Nanobody design against a YokE-like PH domain

A glutamine on one of the target's helices is the most distinctive residue of this site: in the starting model, both CDR1 and CDR3 of the nanobody hydrogen bond to it through their backbones. The target is a YokE-like PH domain-containing protein from a Candidatus Bathyarchaeota archaeon, possibly just one domain of it. Every structure and every effect on binding here is computed, not measured.

Target sequence: MEENEMKETLQEIYIIAKDKNLKIRFFFKGVRYILCINGLIRARDKNFNIVPWSLAFGSKTPYSVLQTISIEKIEVENKDGDIMIFEKLDELISWLKKIRYEK

Starting nanobody: QVQLVESGGGLVQPGGSLRLSCAASGIIFRVALVGWYRQAPGKQRELVARSINRYPTEYADSVKGRFTISRDNDKSTVYLQMNSLKPEDTAVYYCNILSLGGGGFELEDSWGQGTQVTVSS

This is the structural model for those sequences.
Amino acid sequence: MEENEMKETLQEIYIIAKDKNLKIRFFFKGVRYILCINGLIRARDKNFNIVPWSLAFGSKTPYSVLQTISIEKIEVENKDGDIMIFEKLDELISWLKKIRYEK
Amino acid sequence: QVQLVESGGGLVQPGGSLRLSCAASGIIFRVALVGWYRQAPGKQRELVARSINRYPTEYADSVKGRFTISRDNDKSTVYLQMNSLKPEDTAVYYCNILSLGGGGFELEDSWGQGTQVTVSS
């Protein structure tokens, strides 16, 4: 995915997540740190403790992390505590667009 | 450096029309949440209209059927078409854009400087 397309994609994810009160967790193959969206982006360890971004991902932007590190799974937690699981970013985006139109 | 520049305000008679424009720079516009707010003297700022690309538009009840928000992504510009204007529409109108900050870590609200709309009886 192009850098500009990734930036637009992440912005759309953020706005929908804020509007629908969603928590999103990106798990990466071979990486013990998690990229979490909950009002803002933070890094967490596998026990979900917040860790410094630089420890987890160095100088990479969130865009670069999503472009360059292979996604293992994506968890989306709604306001009721239900969890959806996706394997690919496209699947998450398609689902987010569907729920935006609901209600 | 995000910049929002509103224009199109002015003085108009009741029943008249105006089109407000808000030109944006320094943001990822195409998927931003864009909106118009207004503030009359002595009142709190209130939502007039807001839109995100490809999603239902929200309008304040007092302006439904009279006002239309629209956008031109190629020009990074949001518009508010205001028809059938009434004295109670008199206010400073502000554009607001919610977009991802340059680093990609958090959403940021940006506000224009405001443009005066006066509907004189």
């Amino acid at each position: 995915m192009e850098e500009n397309e990734m930036k637009e994609t992440l912005q759309e994810i953020y706005i929908i997540a804020k509007d629908k009160n969603l928590k999103i967790r990106f798990f990466f193959k071979g990486v013990r740190y998690i990229l979490c969206i909950n009002g803002l982006i933070r890094a967490r360890d596998k026990n979900f403790n917040i860790v410094p971004w630089s420890l987890a991902f160095g100088s990479k932007t969130p865009y670069s992390v999503l472009q360059t590190i292979s996604i293992e799974k994506i968890e989306v937690e709604n306001k009721d505590g239900d969890i959806m699981i996706f394997e690919k970013l496209d699947e998450l985006i398609s689902w987010l667009k569907k729920i935006r139109y609901e209600k | 450096q995000v910049q929002l520049v509103e224009s199109g305000g002015g003085l108009v008679q009741p029943g008249g029309s105006l089109r407000l424009s808000c030109a944006a720079s320094g943001i990822i516009f195409r998927v931003a949440l864009v909106g118009w707010y207004r503030q009359a003297p002595g009142k709190q700022r209130e939502l007039v209209a807001r839109s995100i690309n490809r999603y239902p538009t929200e309008y304040a009840d007092s302006v439904k059927g009279r006002f239309t928000i629209s956008r031109d992504n190629d020009k990074s510009t949001v518009y508010l078409q205001m028809n059938s204007l009434k004295p109670e529409d008199t206010a400073v109108y502000y554009c607001n854009i919610l977009s991802l900050g340059g680093g990609g870590f958090e959403l940021e609200d940006s506000w224009g400087q405001g443009t005066q709309v006066t509907v004189s009886s």

Numbering runs sequentially along each chain, with no antibody scheme. The glutamine is target Q11, on a helix that also presents K7, E8, E12, Y14, I15 and K18. CDR1 covers the K7 end, CDR2 lies near I15 and target R100 and Y101, and CDR3 crosses the helix toward target I41, W53, P62 and Y63. All changes are in the nanobody, and each mutant is compared with the parent sequence, the best design up to that point.

1. As a result of I52R + G103P, predicted affinity decreases sharply. In the parent, CDR2 residue I52 packs on target I15, while G103 in CDR3 only grazes target T61, P62 and Y63. The mutant has no reliable pose. A charge may suit the nonpolar contact poorly, or proline may constrain the loop, but the pair cannot be separated.

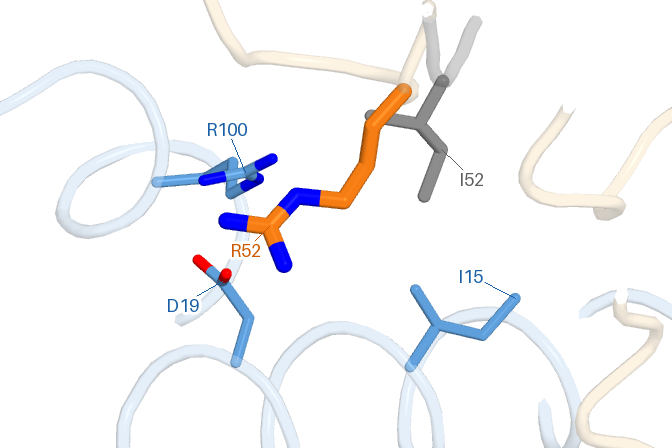
I52R laid onto the parent's pose near target I15, D19 and R100, with the old side chain gray, the new one orange and target residues blue. Here and below, any dashes link polar atoms that lie close in one sampled model; the description keeps to bonds found in a majority of the models.

2. What F105N does to predicted binding is weaken it. F105 in CDR3 packs on target I41, W53 and P62 and forms a backbone-to-backbone hydrogen bond with I41. The mutant cannot be placed with confidence. A small polar amide is probably a poor substitute for a ring on this hydrophobic patch.

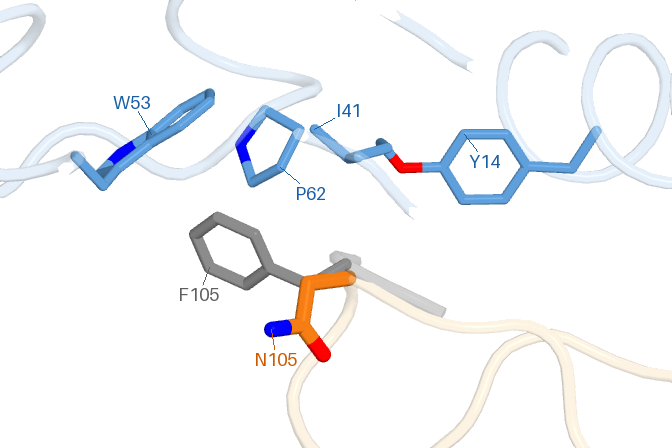
F105N with target Y14, I41, W53 and P62.

3. For G104R, the direction of predicted binding is steeply downward. G104 in CDR3 lightly brushes target L10, I41, P62 and Y63, and the arginine mutant yields no dependable pose. These largely nonpolar neighbors plausibly offer little to a flexible, charged side chain.

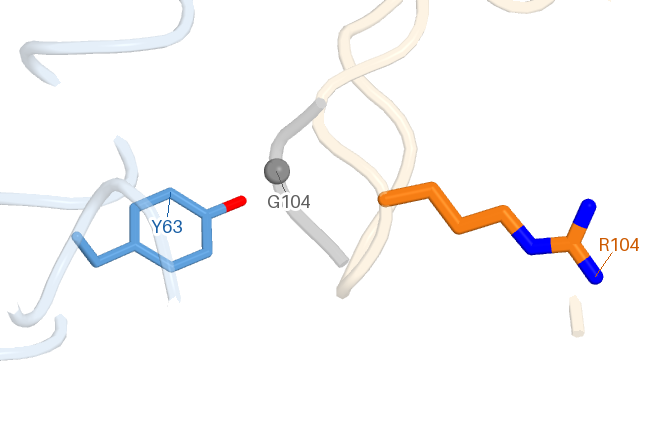
G104R laid onto the parent's pose beside target Y63.

4. The binder bearing I52Y + G101L is predicted to stick to the target less well than the parent. I52 loses the aliphatic side chain that rests on target I15, and G101, a CDR3 residue just within reach of target Y63, gains one. Either addition of bulk could be responsible, and the modelled pose is too uncertain to say more.

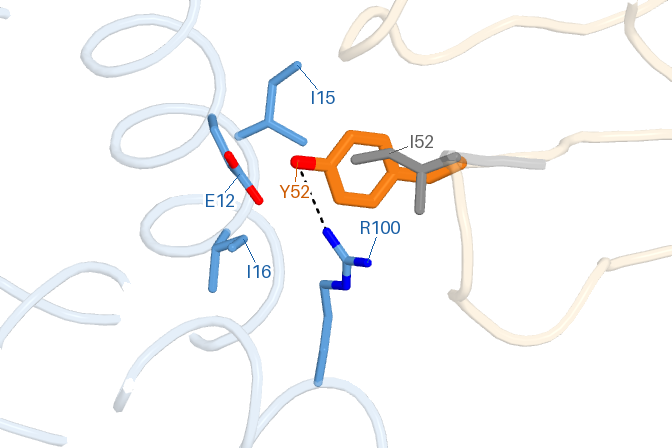
I52Y with target E12, I15, I16 and R100.

5. With Y55Q + L100S, the nanobody is expected to bind far more loosely. In the parent, Y55 in CDR2 hydrogen bonds to target E12 and packs on target R100 and Y101. L100 in CDR3 packs on target L10, Q11, Y14 and Y63, with a backbone hydrogen bond to Q11. No trustworthy pose remains. Both changes remove nonpolar surface, which likely matters, though their shares are unknown.

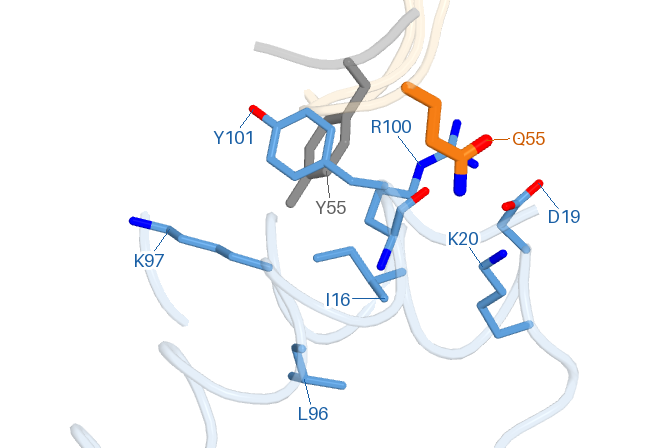
Y55Q laid onto the parent's pose among target I16, D19, K20, R100 and Y101.

6. After R30H, predicted affinity roughly holds. R30 in CDR1 packs on target E8 and forms a salt bridge with it. Histidine keeps the packing and offers a hydrogen bond instead, while nanobody I28 loses its packing on Q11. In this background, the hydrogen bond seems an adequate replacement. As with any tie, the parent stays.

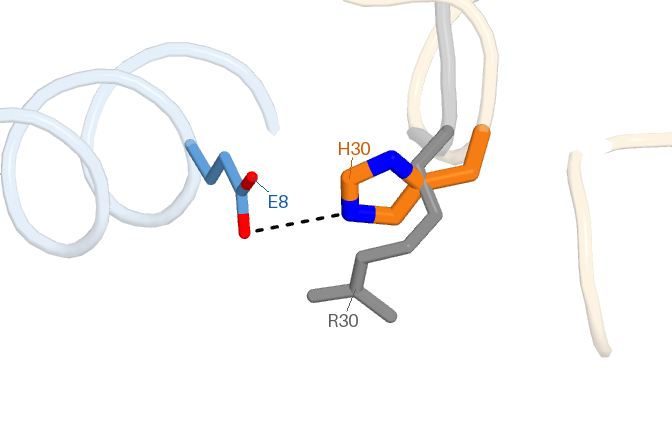
R30H beside target E8.

7. G102M leaves predicted binding essentially as it is. Glycine and methionine alike make only glancing contact with target Y63 from this CDR3 position. A hydrophobic side chain presumably earns nothing when it finds no surface to bury against.

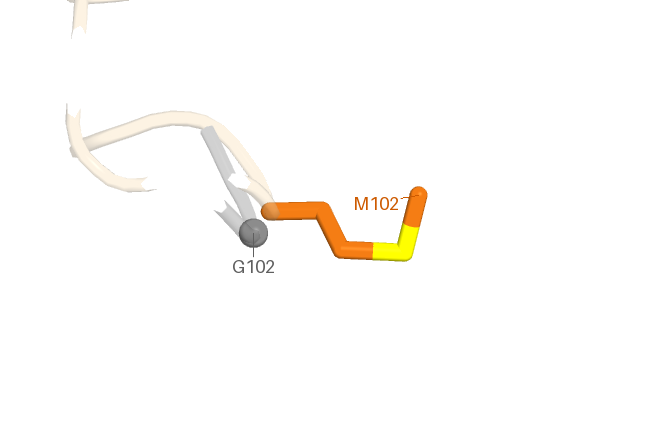
G102M, with no target residue close enough to be drawn.

8. For L33N, predicted binding shows no clear movement either way. L33 in CDR1 hardly reaches target I15, whereas asparagine packs on it. Nanobody I52 loses its own packing on I15, however, so one contact may simply replace another.

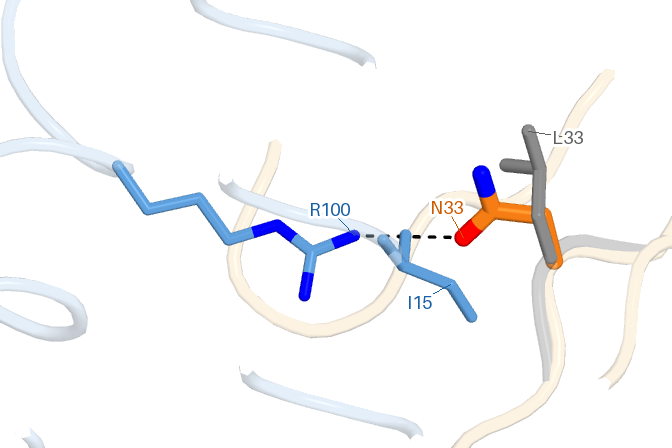
L33N with target I15 and R100.

9. The binder bearing S99T is predicted to stick about as well as the parent. S99 in CDR3 skims target Q11, and threonine, larger by a methyl group, packs against it. The added contact is apparently too modest to matter.

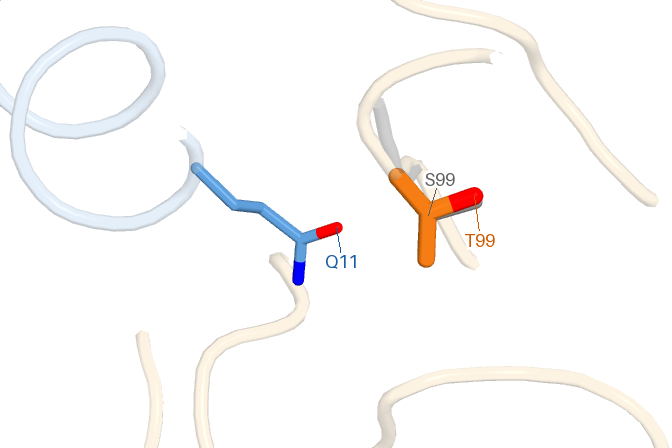
S99T beside target Q11.

10. With G104P, the modelled nanobody binds more loosely. Proline turns the faint contacts of glycine into packing on target P62 and Y63, and nanobody E106 now packs on target L40. These gains do not explain the decline. Proline restricts the backbone and removes its amide hydrogen, which may strain CDR3.

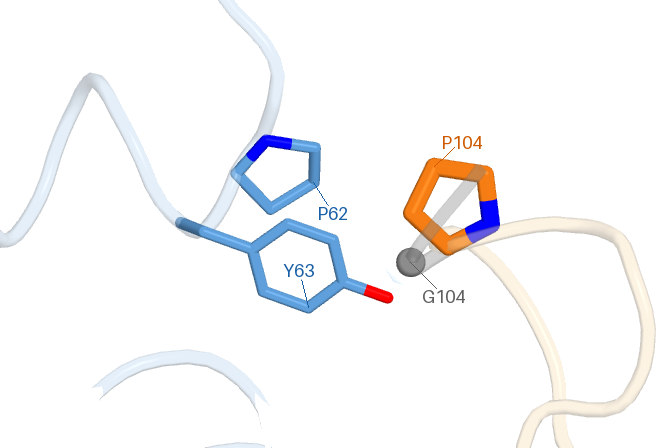
G104P against target P62 and Y63.

11. As a result of L107Y, predicted affinity falls a long way. L107 in CDR3 lies on the target helix against Y14, I15 and K18, and the mutant has no confident placement. Leucine probably fits among these side chains in a way that a longer, flat, hydroxyl-tipped ring cannot.

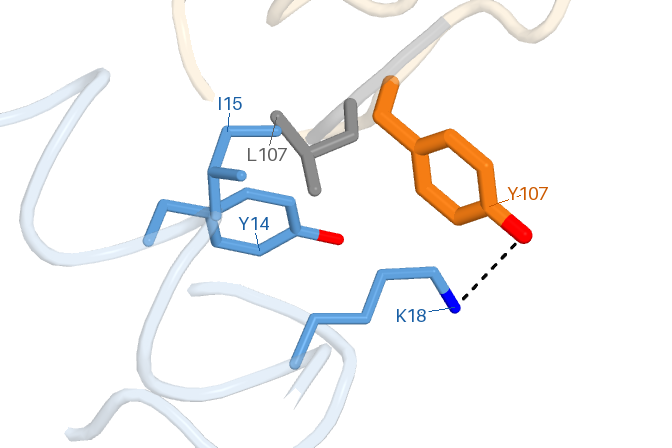
L107Y with target Y14, I15 and K18.

12. N53S leaves predicted binding much as it is. Neither asparagine nor serine at this CDR2 position keeps steady contact with the target, which fits the neutral result. Nearby, nanobody Y55 picks up packing on target I16 without evident benefit.

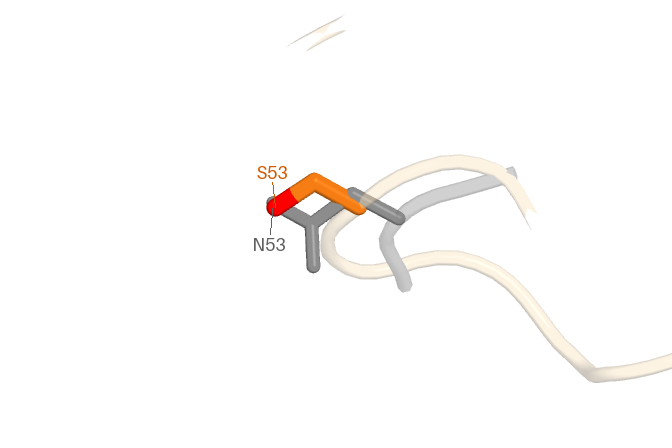
N53S, with no target residue near enough to be shown.

13. For G104Y, the direction of predicted binding is upward. Where glycine only brushes the surface, tyrosine packs on target K7, T61, P62 and Y63 and hydrogen bonds to K7. Compare arginine and proline at this position: the inference is that the spot suits a neutral aromatic ring with a polar tip, which covers surface without proline's backbone restriction. G104Y joins the parent sequence.

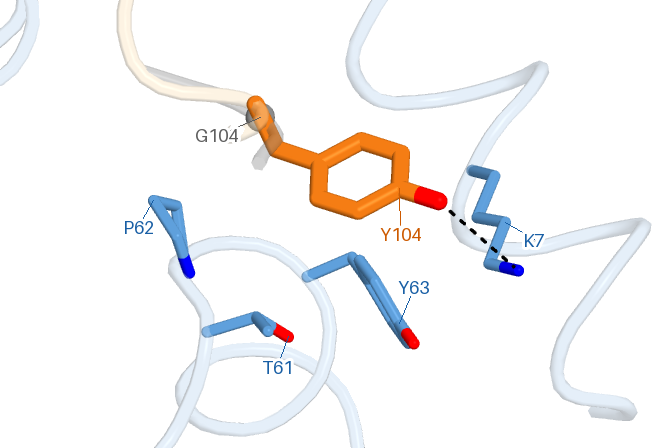
G104Y with target K7, T61, P62 and Y63.

14. The binder bearing I52M + R54W is predicted to stick better than the parent. M52 keeps the packing on target I15 and extends it to I16. R54, also in CDR2, has no steady contact in the current parent, but tryptophan hydrogen bonds to target E12 and packs on E12, I16, I93, L96 and K97. Nanobody V31 also gains a backbone hydrogen bond to Q11. An indole suits such a mixed surface, offering a broad nonpolar face and a hydrogen bond donor. Neither change is tested alone, so the credit goes to the pair, and both are carried forward.

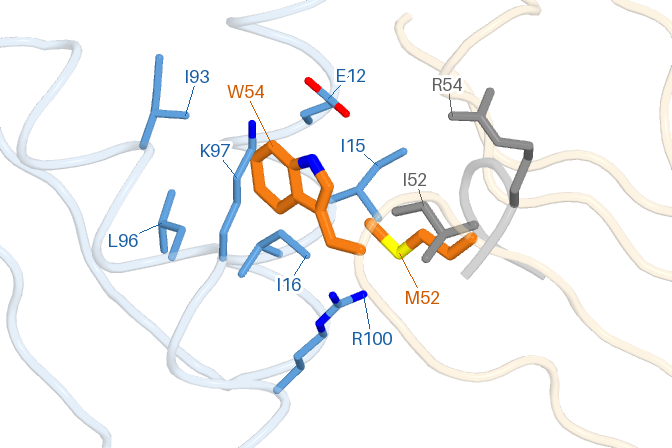
R54W and I52M, with the old binder laid onto the new pose, near target E12, I15, I16, I93, L96 and K97.

15. With I28T + Y55K, the nanobody is expected to bind much more loosely. T28 in CDR1 retains isoleucine's contacts with target E8 and Q11 but loses K7. K55 trades the tyrosine's packing on target I16, K20 and R100 for packing and a salt bridge with D19. Nanobody W54 shifts too, leaving target E12 and K97 for I15, R100 and Y101. The new salt bridge evidently does not make up for the rest, but this mutant alone cannot assign the cost.

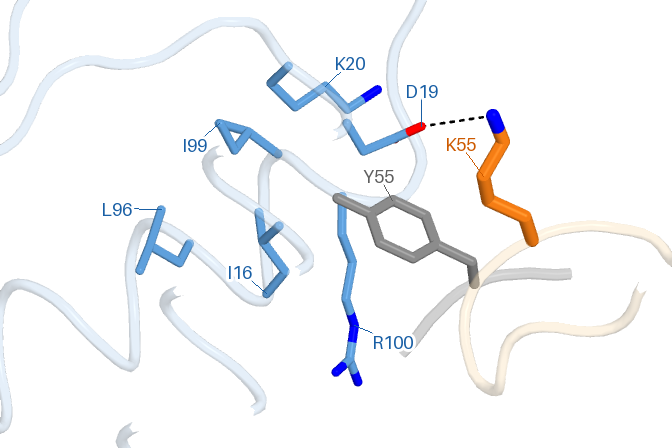
Y55K with target I16, D19, K20 and R100.

16. As a result of I28T alone, predicted affinity drops steeply. I28 packs on target K7, E8 and Q11, with a backbone hydrogen bond to Q11, whereas threonine here holds no steady contact. The hydrogen bonds from nanobody V31 to Q11 and from Y104 to K7 also vanish, although N53 gains packing on target E12 and W54 on target I13. Isoleucine's nonpolar bulk likely seats CDR1 on the helix. Since I28T suffices for a large loss, the effect of Y55K remains unresolved.

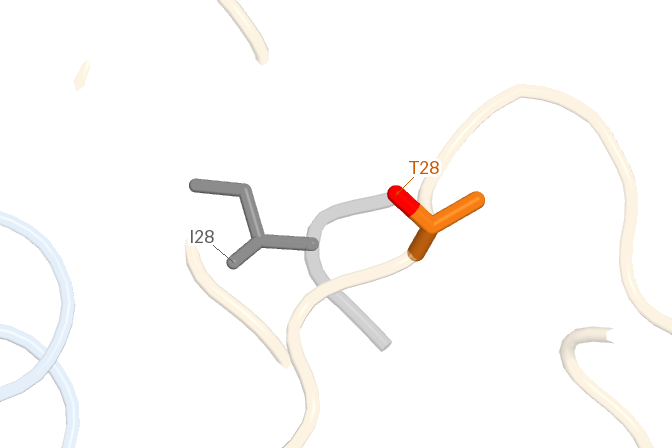
I28T, with the old binder laid onto the new pose and no target residue close enough to be drawn.

17. What R30H does to predicted binding in the current parent is weaken it. The salt bridge to target E8 again becomes a hydrogen bond. This time nanobody Y104 also loses its hydrogen bond to target K7, while Y55 gains one to D19. The same change is neutral in mutant 6, where position 104 is glycine, so the salt bridge may help hold the newer arrangement in place. Tolerance in one background need not transfer to another.

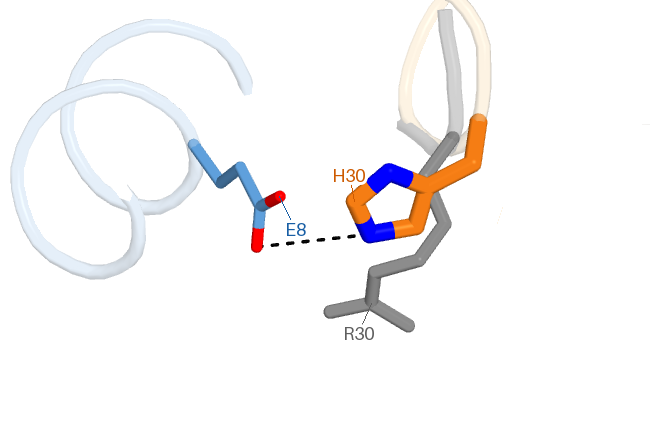
R30H next to target E8.

18. For S99G + F105L, the direction of predicted binding is sharply downward. G99, like serine, makes only faint contact, with target Q11 and now I15. L105 keeps the backbone bond to target I41, packs on I41 and P62, and adds a backbone hydrogen bond to Y14, but no longer reaches target W53. Nanobody V31 loses its bond to Q11, and Y104 loses both its bond to K7 and its packing on T61. Losing the ring may be costly, as F105N suggests, but a more flexible loop at G99 could also contribute.

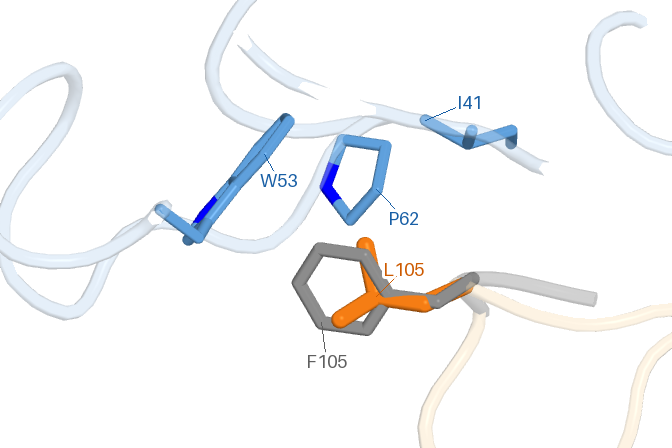
F105L with target I41, W53 and P62.

The best design overall is mutant 14, carrying I52M + R54W + G104Y. It is predicted to bind far better than the starting nanobody, and its modelled interface is moderately confident.

Final nanobody: QVQLVESGGGLVQPGGSLRLSCAASGIIFRVALVGWYRQAPGKQRELVARSMNWYPTEYADSVKGRFTISRDNDKSTVYLQMNSLKPEDTAVYYCNILSLGGGYFELEDSWGQGTQVTVSS

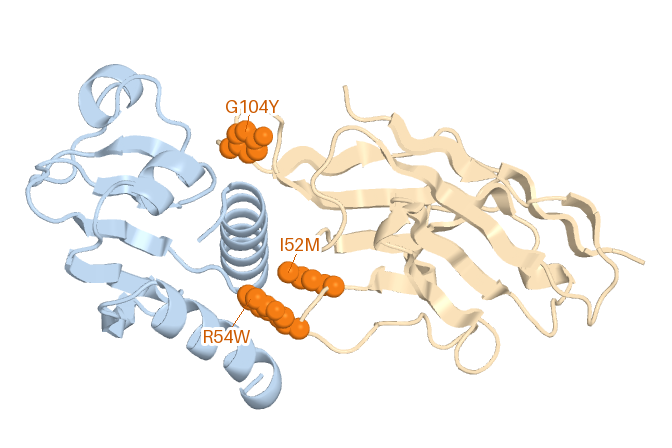
The whole final complex, with the target pale blue, the binder pale orange and the side chains that differ from the start as orange spheres.

The predictions favor a binder that covers the target helix from K7 to K18 with nonpolar side chains and meets Q11 with backbone hydrogen bonds, here from I28, V31 and L100. Along that helix they favor isoleucine at binder position 28, arginine at 30 opposite target E8, and leucine at 107 against target Y14, I15 and K18. Binder L98, L100 and Y55 also pack on the target, though none is tested alone.

Beside the helix, the predictions favor aromatic rings: tyrosine at binder position 104 for target K7 and T61 to Y63, phenylalanine at 105 for target I41, W53 and P62, and tryptophan at 54, together with methionine at 52, for the surface from target E12, I15 and I16 to I93, L96 and K97. The single changes tried at binder positions 33, 53, 99 and 102 make little predicted difference. What the predictions disfavor is a small polar residue at 28 or 105, arginine or proline at 104, tyrosine at 107 and, in the final background, histidine at 30.